# Editing a nanobody against an RsmD family RNA methyltransferase

The target is an RsmD family RNA methyltransferase from Xanthomonadaceae.

Target sequence: MSRPARPAPRGAEGQVRIVGGRWRNTKLAVPDLPGLRPSSDRVRETVFNWLMPRLPGARVLDLFAGAGALGLEAVSRGAAHATLIERDPGLVQRLREHVARLDAADQVQVLQEDALRWLERAPAAQASIVFVD

Starting nanobody, numbered sequentially: DVQLVESGGGLVQPGGSLRLSCAASGFNLNDALMGWFRQAPGKEREFIGSIIGPDDLYFYAVSEKGRFTISRDNSKNTLYLQMNSLRPEDTAVYYCAAQFIYSDDGRVYWGQGTLVTVSS

This is the structural model for those sequences.
């Protein structure tokens, strides 16, 4: 026996935000989907502080992009390019909407792919930073 | 008493492999963001990659050719760095680092380092 939760107002969606860089405080919607668990703001802040000396000019690969929190943060903080891999067509559409709103199509590429299959045929060796979530 | 002890460094020929270990004591690996760094002579310390939490979220900075892999063994409370296809440019002191997920102060704990020398 389950008790249905009262519908949250628009609120099936959580949020993460871009923590730093030129897009800081941009909100990214996090749909309530099974398996979609974005990292916390503190974790992203720490990891990106550790990455910061390598970010200028970097080519980034986000293999399980989800809400885009990692790949978009990297470009916000100075990476030259990010490729965001996501298999879920709804998440892909949201990612493309974010790219359009940020006017970032020349720096961010969103691919609807299965990451493991894509890696078998793609030259991931061109990336200098890889996120595996 | 938080302690990180790196081991597994040594002299290796170009093209060789090494597996570094970081044995943690005084805390559970699942409570921390764990990372590997290295510092070559005359260079600033650079981030290699990290792992966090029970979900094994991985972040890699030095992965252009897939040569380095981070893993852990929770039963031994130990973090690993597998390094393949080593090059002379990988010569450095390698450090393990921890930052507790639930700490408010952002303090980073460091090991003493293990030296890797890649030379023919």
């Amino acid at each position: 026996m389950s008790r249905p939760a009262r519908p949250a107002p628009r609120g099936a969606e959580g949020q993460v935000r871009i923590v730093g860089g030129r897009w800081r405080n941009t909100k990214l919607a996090v749909p309530d989907l099974p398996g979609l668990r974005p990292s916390s703001d503190r974790v992203r802040e720490t990891v990106f502080n550790w990455l910061m000396p390598r970010l200028p000019g970097a080519r980034v690969l986000d293999l399980f992009a989800g809400a885009g929190a990692l790949g978009l943060e990297a470009v916000s903080r100075g990476a030259a390019h990010a490729t965001l891999i996501e298999r879920d067509p709804g998440l892909v559409q949201r990612l493309r909407e974010h790219v359009a709103r940020l006017d970032a199509a020349d720096q961010v590429q969103v691919l609807q792919e299965d990451a493991l299959r894509w890696l078998e045929r793609a030259p991931a060796a061109q990336a200098s930073i890889v996120f595996v979530d | 008493d938080v302690q990180l002890v790196e081991s597994g460094g040594g002299l290796v020929q170009p093209g060789g492999s090494l597996r570094l270990s970081c044995a943690a004591s005084g805390f559970n690996l699942n409570d921390a963001l764990m990372g590997w760094f290295r510092q070559a002579p005359g260079k600033e310390r650079e981030f290699i990659g990290s792992i966090i939490g029970p979900d094994d979220l991985y972040f890699y900075a030095v992965s252009e050719k897939g040569r380095f892999t981070i893993s852990r063994d929770n039963s031994k409370n130990t973090l690993y760095l597998q390094m393949n296809s080593l090059r002379p440019e990988d010569t450095a002191v390698y450090y393990c680092a921890a930052q507790f997920i639930y700490s408010d102060d952002g303090r980073v704990y460091w090991g003493q380092g293990t030296l890797v020398t890649v030379s023919s």

All structures and binding changes here are computed predictions, not laboratory observations.

## CDR1 and CDR2

The binder's Leu33 rests against target helix residues Thr46, Val47 and Trp50, and its Ile52 against Val43. What happens to affinity on changing leucine 33 to asparagine and isoleucine 52 to valine?

Prediction: Affinity falls. Val52 reaches the target's Val43 and Val47, but Asn33 only grazes the helix. A polar amide probably suits this greasy patch poorly, though the edits are not separated.

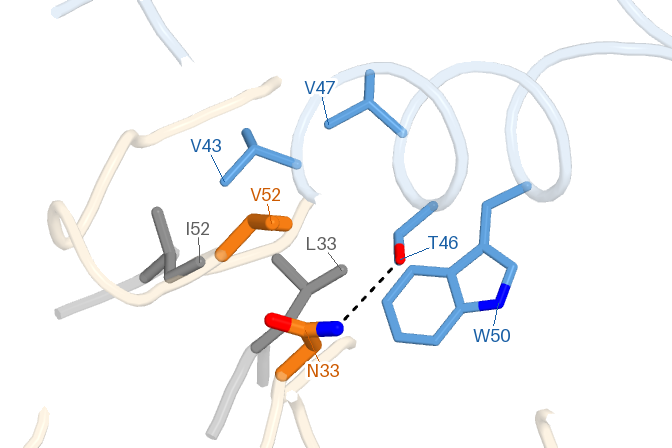
Leucine 33 to asparagine and isoleucine 52 to valine, with old side chains gray, new ones orange, and target Val43, Thr46, Val47 and Trp50 blue. Dashes in these pictures mark polar contacts in a single prediction; the text follows the consensus of the predictions, so the two can differ.

The binder's Leu57 brushes target Val132 and Asp133. After changing leucine 57 to valine, does it bind more or less avidly?

Prediction: Apparently neither, so the starting design remains the incumbent. Val57 still skims target Val132, which binder Tyr58 now contacts. Shortening a marginal contact seems to cost little.

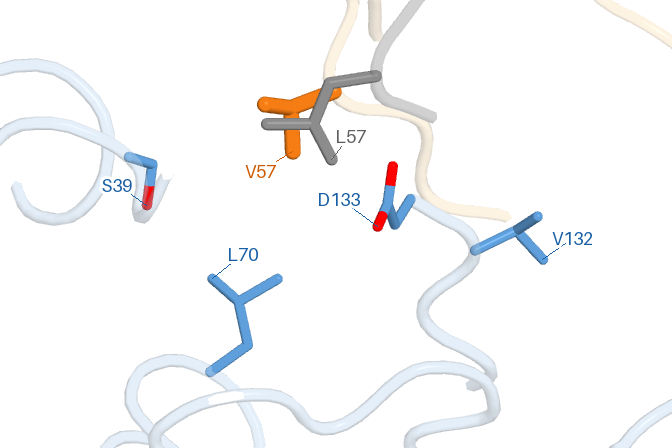
Leucine 57 to valine, near target Leu70, Val132 and Asp133.

The binder's Gly35 lies just within reach of target Trp50. In which direction does glycine 35 to tyrosine push binding?

Prediction: Sharply downward. The nanobody can no longer be placed reliably. Glycine may leave room for Trp50 that a bulky ring would fill.

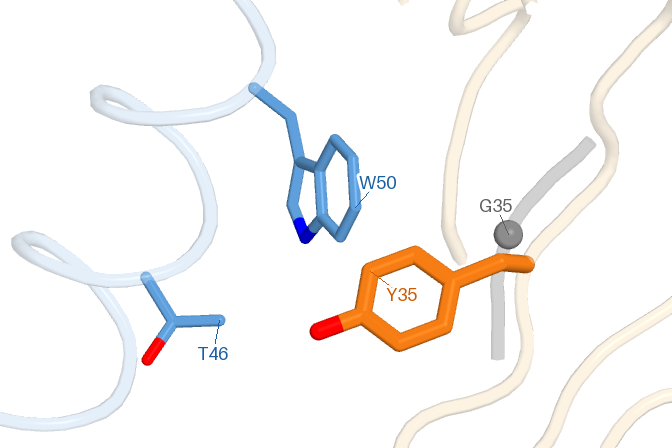
Glycine 35 to tyrosine, near target Thr46 and Trp50.

The binder's Ile52 meets target Val43, while its Asp55 has no lasting partner. Does changing isoleucine 52 to valine and aspartate 55 to glutamate favour binding or disfavour it?

Prediction: It favours binding, and this variant becomes the incumbent. Val52 keeps its contact, Glu55 grazes target Asp133, and the pose shifts. Binder Leu57 and Ala61 gain target Leu70 and Arg54 respectively. Binder Gln99 moves its hydrogen bond from target Thr46 to Trp50, while binder Val108 loosens from that ring. The gain may come from this resettling, with neither edit individually credited.

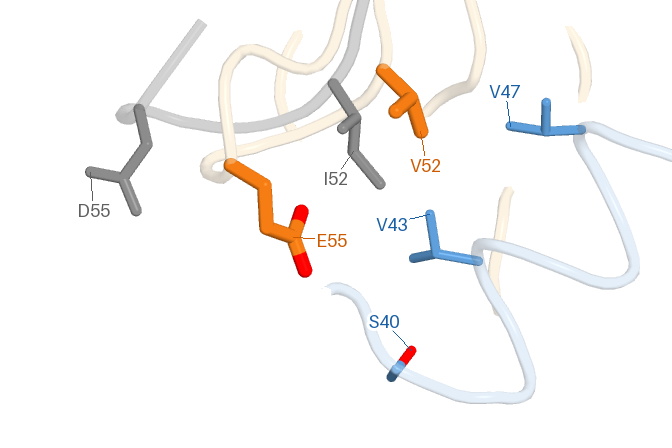
Isoleucine 52 to valine and aspartate 55 to glutamate, near target Ser40, Val43 and Val47.

The binder's Gly53 makes no consistent target contact. Relative to the incumbent, would glycine 53 to isoleucine raise or lower binding?

Prediction: Raise it, most likely, and the edit is kept. Ile53 finds no partner either, but binder Glu55 now leans on target Val43. Replacing flexible glycine may steady CDR2 in a useful shape.

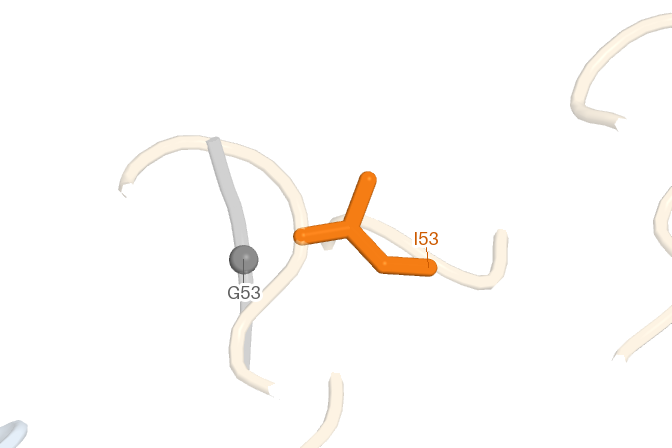
Glycine 53 to isoleucine, with no target residue close enough to draw.

## Around the target's Arg42

The binder's Glu55 lies against target Ser39 and Val43, and its Asp104 forms a salt bridge with Arg42. Would you expect glutamate 55 to tyrosine plus aspartate 104 to glutamate to destabilise the complex?

Prediction: Yes, it is likely destabilised. Both positions keep their partners, but binder Ile101 loses its packing against target Arg42 and Val43. The cost may therefore be indirect.

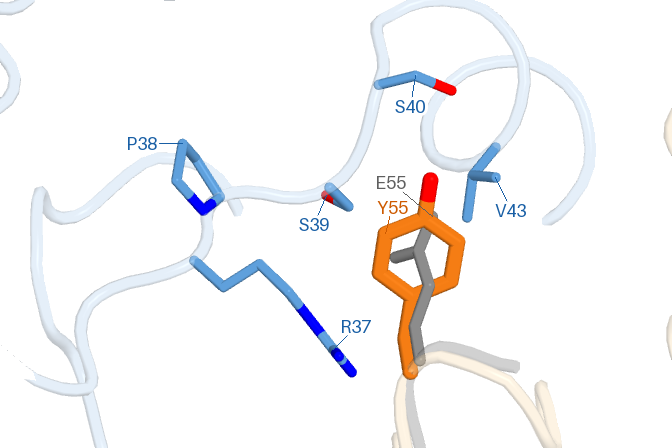
Glutamate 55 to tyrosine, near target Ser39, Ser40 and Val43.

In CDR3, Tyr102 rests against target Arg42. What happens to affinity with tyrosine 102 to asparagine?

Prediction: Affinity falls. Asn102 holds no steady contact, and binder Glu55 slips off target Val43. A broad aromatic ring probably supports arginine better than a small amide can.

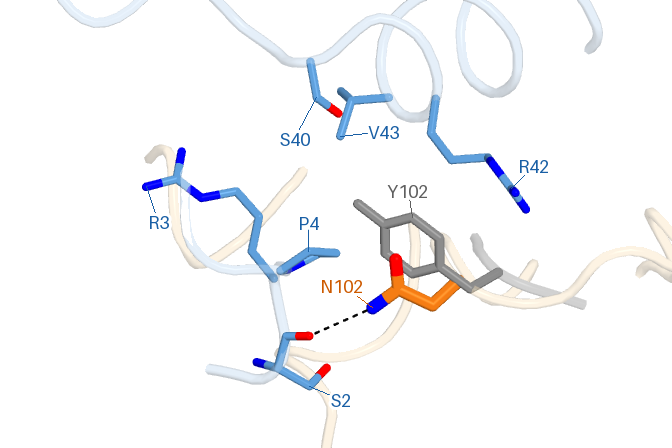
Tyrosine 102 to asparagine, near target Ser40, Arg42 and Val43.

The binder's Tyr58 shares a backbone hydrogen bond with target Val132, and its Tyr102 contacts Arg42. After changing tyrosine 58 to aspartate and tyrosine 102 to aspartate, does it bind more or less avidly?

Prediction: Less avidly, it seems. The backbone bond disappears, and binder Phe59, Ala97 and Ile101 each lose packing. Asp58 skims target Asp133, where like charges may repel. Asp102 hardly reaches target Arg42, so opposite charges do not guarantee a salt bridge.

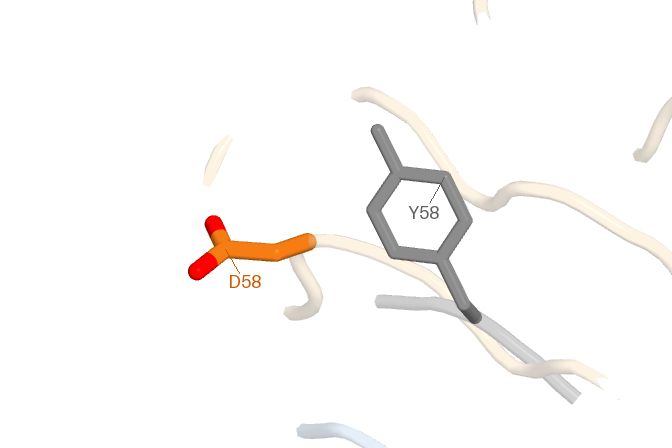
Tyrosine 58 to aspartate, with the old binder laid onto the new pose and no target residue close enough to draw.

The incumbent still sets Tyr102 against target Arg42. In which direction does tyrosine 102 to proline push binding?

Prediction: Downward. Pro102 only brushes Arg42, and binder Ile101 loses its backbone hydrogen bond to that residue. Proline may bend the loop, but every replacement here gives up the aromatic ring, the likeliest common cause.

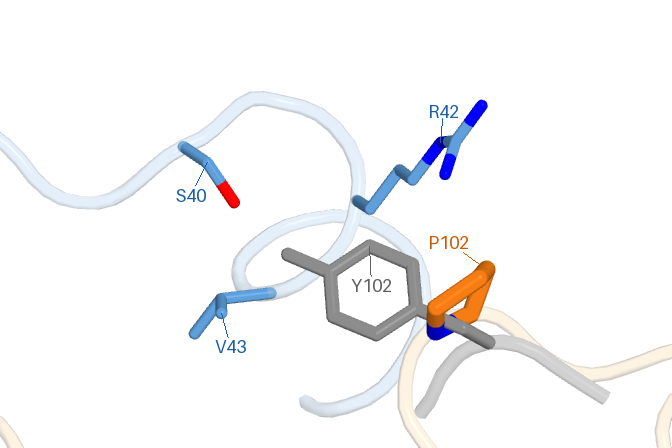
Tyrosine 102 to proline, near target Ser40, Arg42 and Val43.

## Around the target's Trp50

The binder's Leu29 has no regular target contact, and its Val108 just reaches target Trp50. Does changing leucine 29 to phenylalanine and valine 108 to isoleucine favour binding or disfavour it?

Prediction: It favours binding, and both edits carry forward. Ile108 settles against Trp50, plausibly because its extra carbon closes a gap. Phe29 stays off the interface, though it could contribute from within the nanobody.

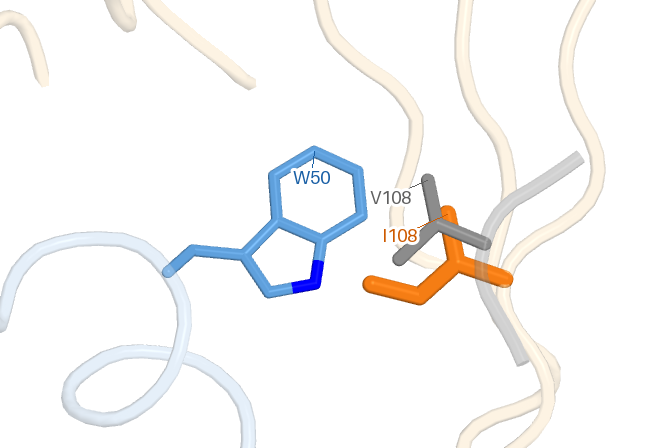
Valine 108 to isoleucine, beside target Trp50.

The binder's Leu33 contacts target Thr46, Val47 and Trp50, and its Ser50 meets that same tryptophan. Would leucine 33 to tryptophan with serine 50 to threonine raise or lower binding?

Prediction: Lower it greatly, most likely. No dependable pose emerges. Both edits add bulk where the fit is already close, so crowding is plausible, from either or both.

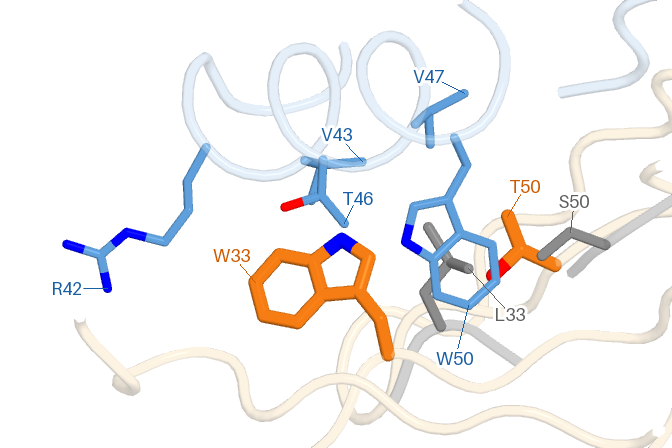
Leucine 33 to tryptophan and serine 50 to threonine, near target Thr46, Val47 and Trp50.

The binder's Gly35 grazes target Trp50, and its Asp104 pairs with Arg42. Would you expect glycine 35 to alanine plus aspartate 104 to tyrosine to destabilise the complex?

Prediction: Yes, probably severely. Ala35 gains contact with target Trp50 as binder Ala97 loses it, and Tyr104 cannot replace the salt bridge. Lost charge pairing and crowding at position 35 could both matter.

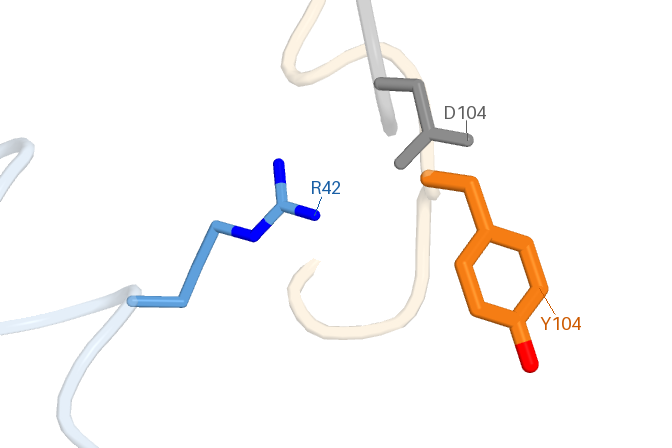
Aspartate 104 to tyrosine, beside target Arg42.

## CDR2 and CDR3

The binder's Leu57 contacts target Leu70 and Asp133, while its Ile101 fits against Arg42 and Val43. What happens to affinity with leucine 57 to tryptophan and isoleucine 101 to methionine?

Prediction: Affinity falls steeply. Trp57 trades target Leu70 for Ser39 and Val43, which binder Glu55 loses. Met101 keeps the backbone hydrogen bond to target Arg42 but not the packing there. The large ring may displace Glu55, although either edit could be responsible.

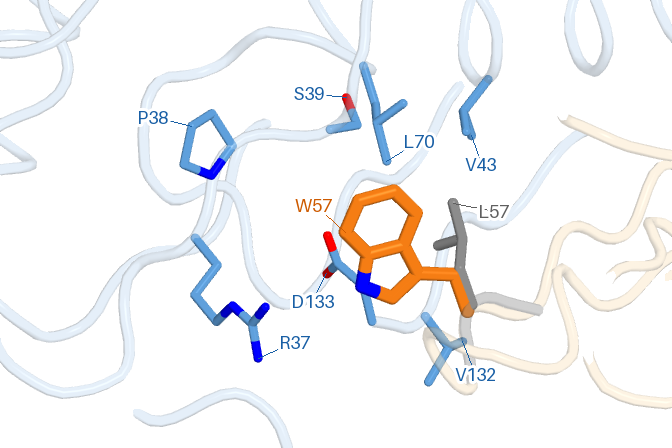
Leucine 57 to tryptophan, near target Ser39, Val43, Leu70 and Asp133.

The binder's Ala98 skims target Trp50, while its Gln99 hydrogen-bonds to that residue and also contacts Thr46. After changing alanine 98 to methionine and glutamine 99 to leucine, does it bind more or less avidly?

Prediction: Far less avidly, it seems. Leu99 preserves the packing, but its side chain cannot hydrogen-bond. Met98 has no stable target contact, and binder Ala97 loses Trp50. The missing bond, a disturbed loop base, or both may explain the drop.

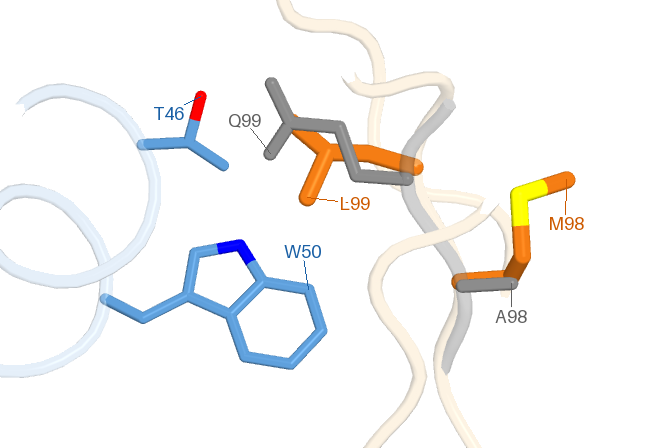
Alanine 98 to methionine and glutamine 99 to leucine, near target Thr46 and Trp50.

Binder Ser103 and Asp104 hold target Arg42 through a backbone hydrogen bond and a salt bridge respectively. In which direction do serine 103 to glutamine and aspartate 104 to glutamate push binding?

Prediction: Nowhere much, and the incumbent stays. Both links fade to glancing contacts, while binder Phe59 gains target Trp50. That gain may compensate, or these polar links may be worth less than they look.

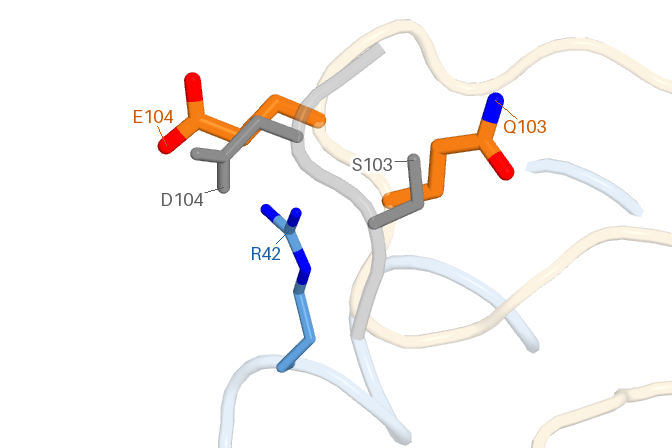
Serine 103 to glutamine and aspartate 104 to glutamate, beside target Arg42.

The binder's Asp56 lightly touches target Val132 and Asp133. Does aspartate 56 to glycine favour binding or disfavour it?

Prediction: Neither, it seems, and the edit is not kept. Gly56 makes the same faint contacts, suggesting this side chain adds little. Binder Phe59 gains target Trp50, while binder Ile101 loses packing against target Arg42.

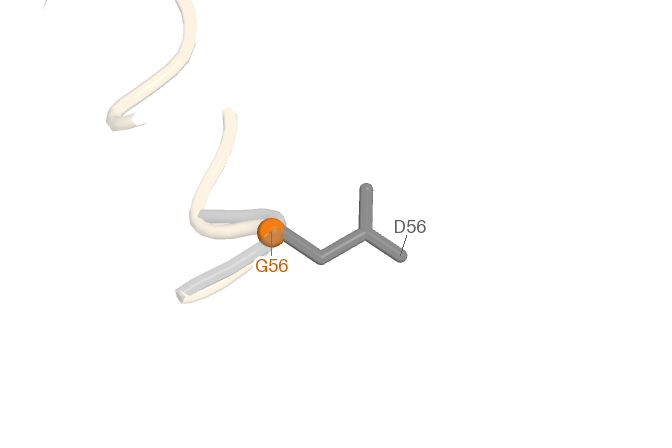
Aspartate 56 to glycine, with no target residue close enough to draw.

## The whole interface

The best design combines leucine 29 to phenylalanine, isoleucine 52 to valine, glycine 53 to isoleucine, aspartate 55 to glutamate and valine 108 to isoleucine. It is predicted to bind far better than the start, with a confidently modelled interface.

Final sequence: DVQLVESGGGLVQPGGSLRLSCAASGFNFNDALMGWFRQAPGKEREFIGSIVIPEDLYFYAVSEKGRFTISRDNSKNTLYLQMNSLRPEDTAVYYCAAQFIYSDDGRIYWGQGTLVTVSS

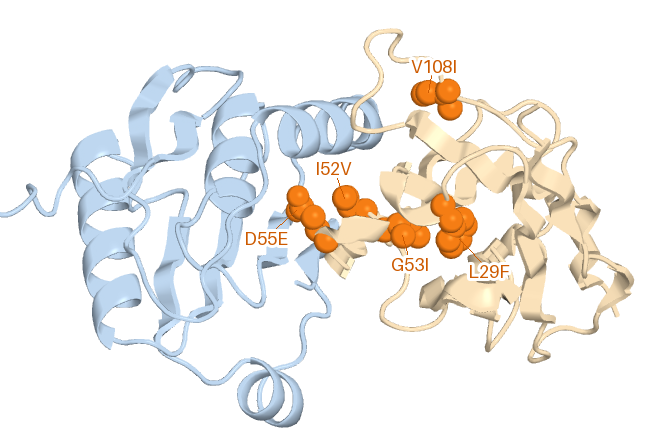
The final complex, with the target pale blue, the binder pale orange and side chains that differ from the start as orange spheres.

The predictions favour a snug, largely hydrophobic pocket around target Trp50, built from binder Leu33, Phe37, Phe47, Ser50, Ala97 and Ile108, with Gln99 supplying a hydrogen bond and Gly35 leaving room. Beside target Arg42, they favour an aromatic ring at binder position 102, alongside branched Ile101. Binder Asp104 adds a salt bridge, though one variant loses it without apparent cost.

Further along, binder Tyr58, Tyr60 and Val62 pair backbone to backbone with target Val132, Val130 and Ser128. Binder Phe59 covers target Val47, Leu51 and Phe131, and binder Glu46 offers a negative charge to target Arg54. In CDR2, the favoured combination is Val52, Ile53 and Glu55.

The predictions argue against extra bulk at binder position 35 and against removing the ring at 102. More tentatively, because the edits come in pairs, they discourage polar or oversized residues at 33, large aromatics at 55, 57 or 104, aspartate at 58, and a purely hydrophobic side chain at 99.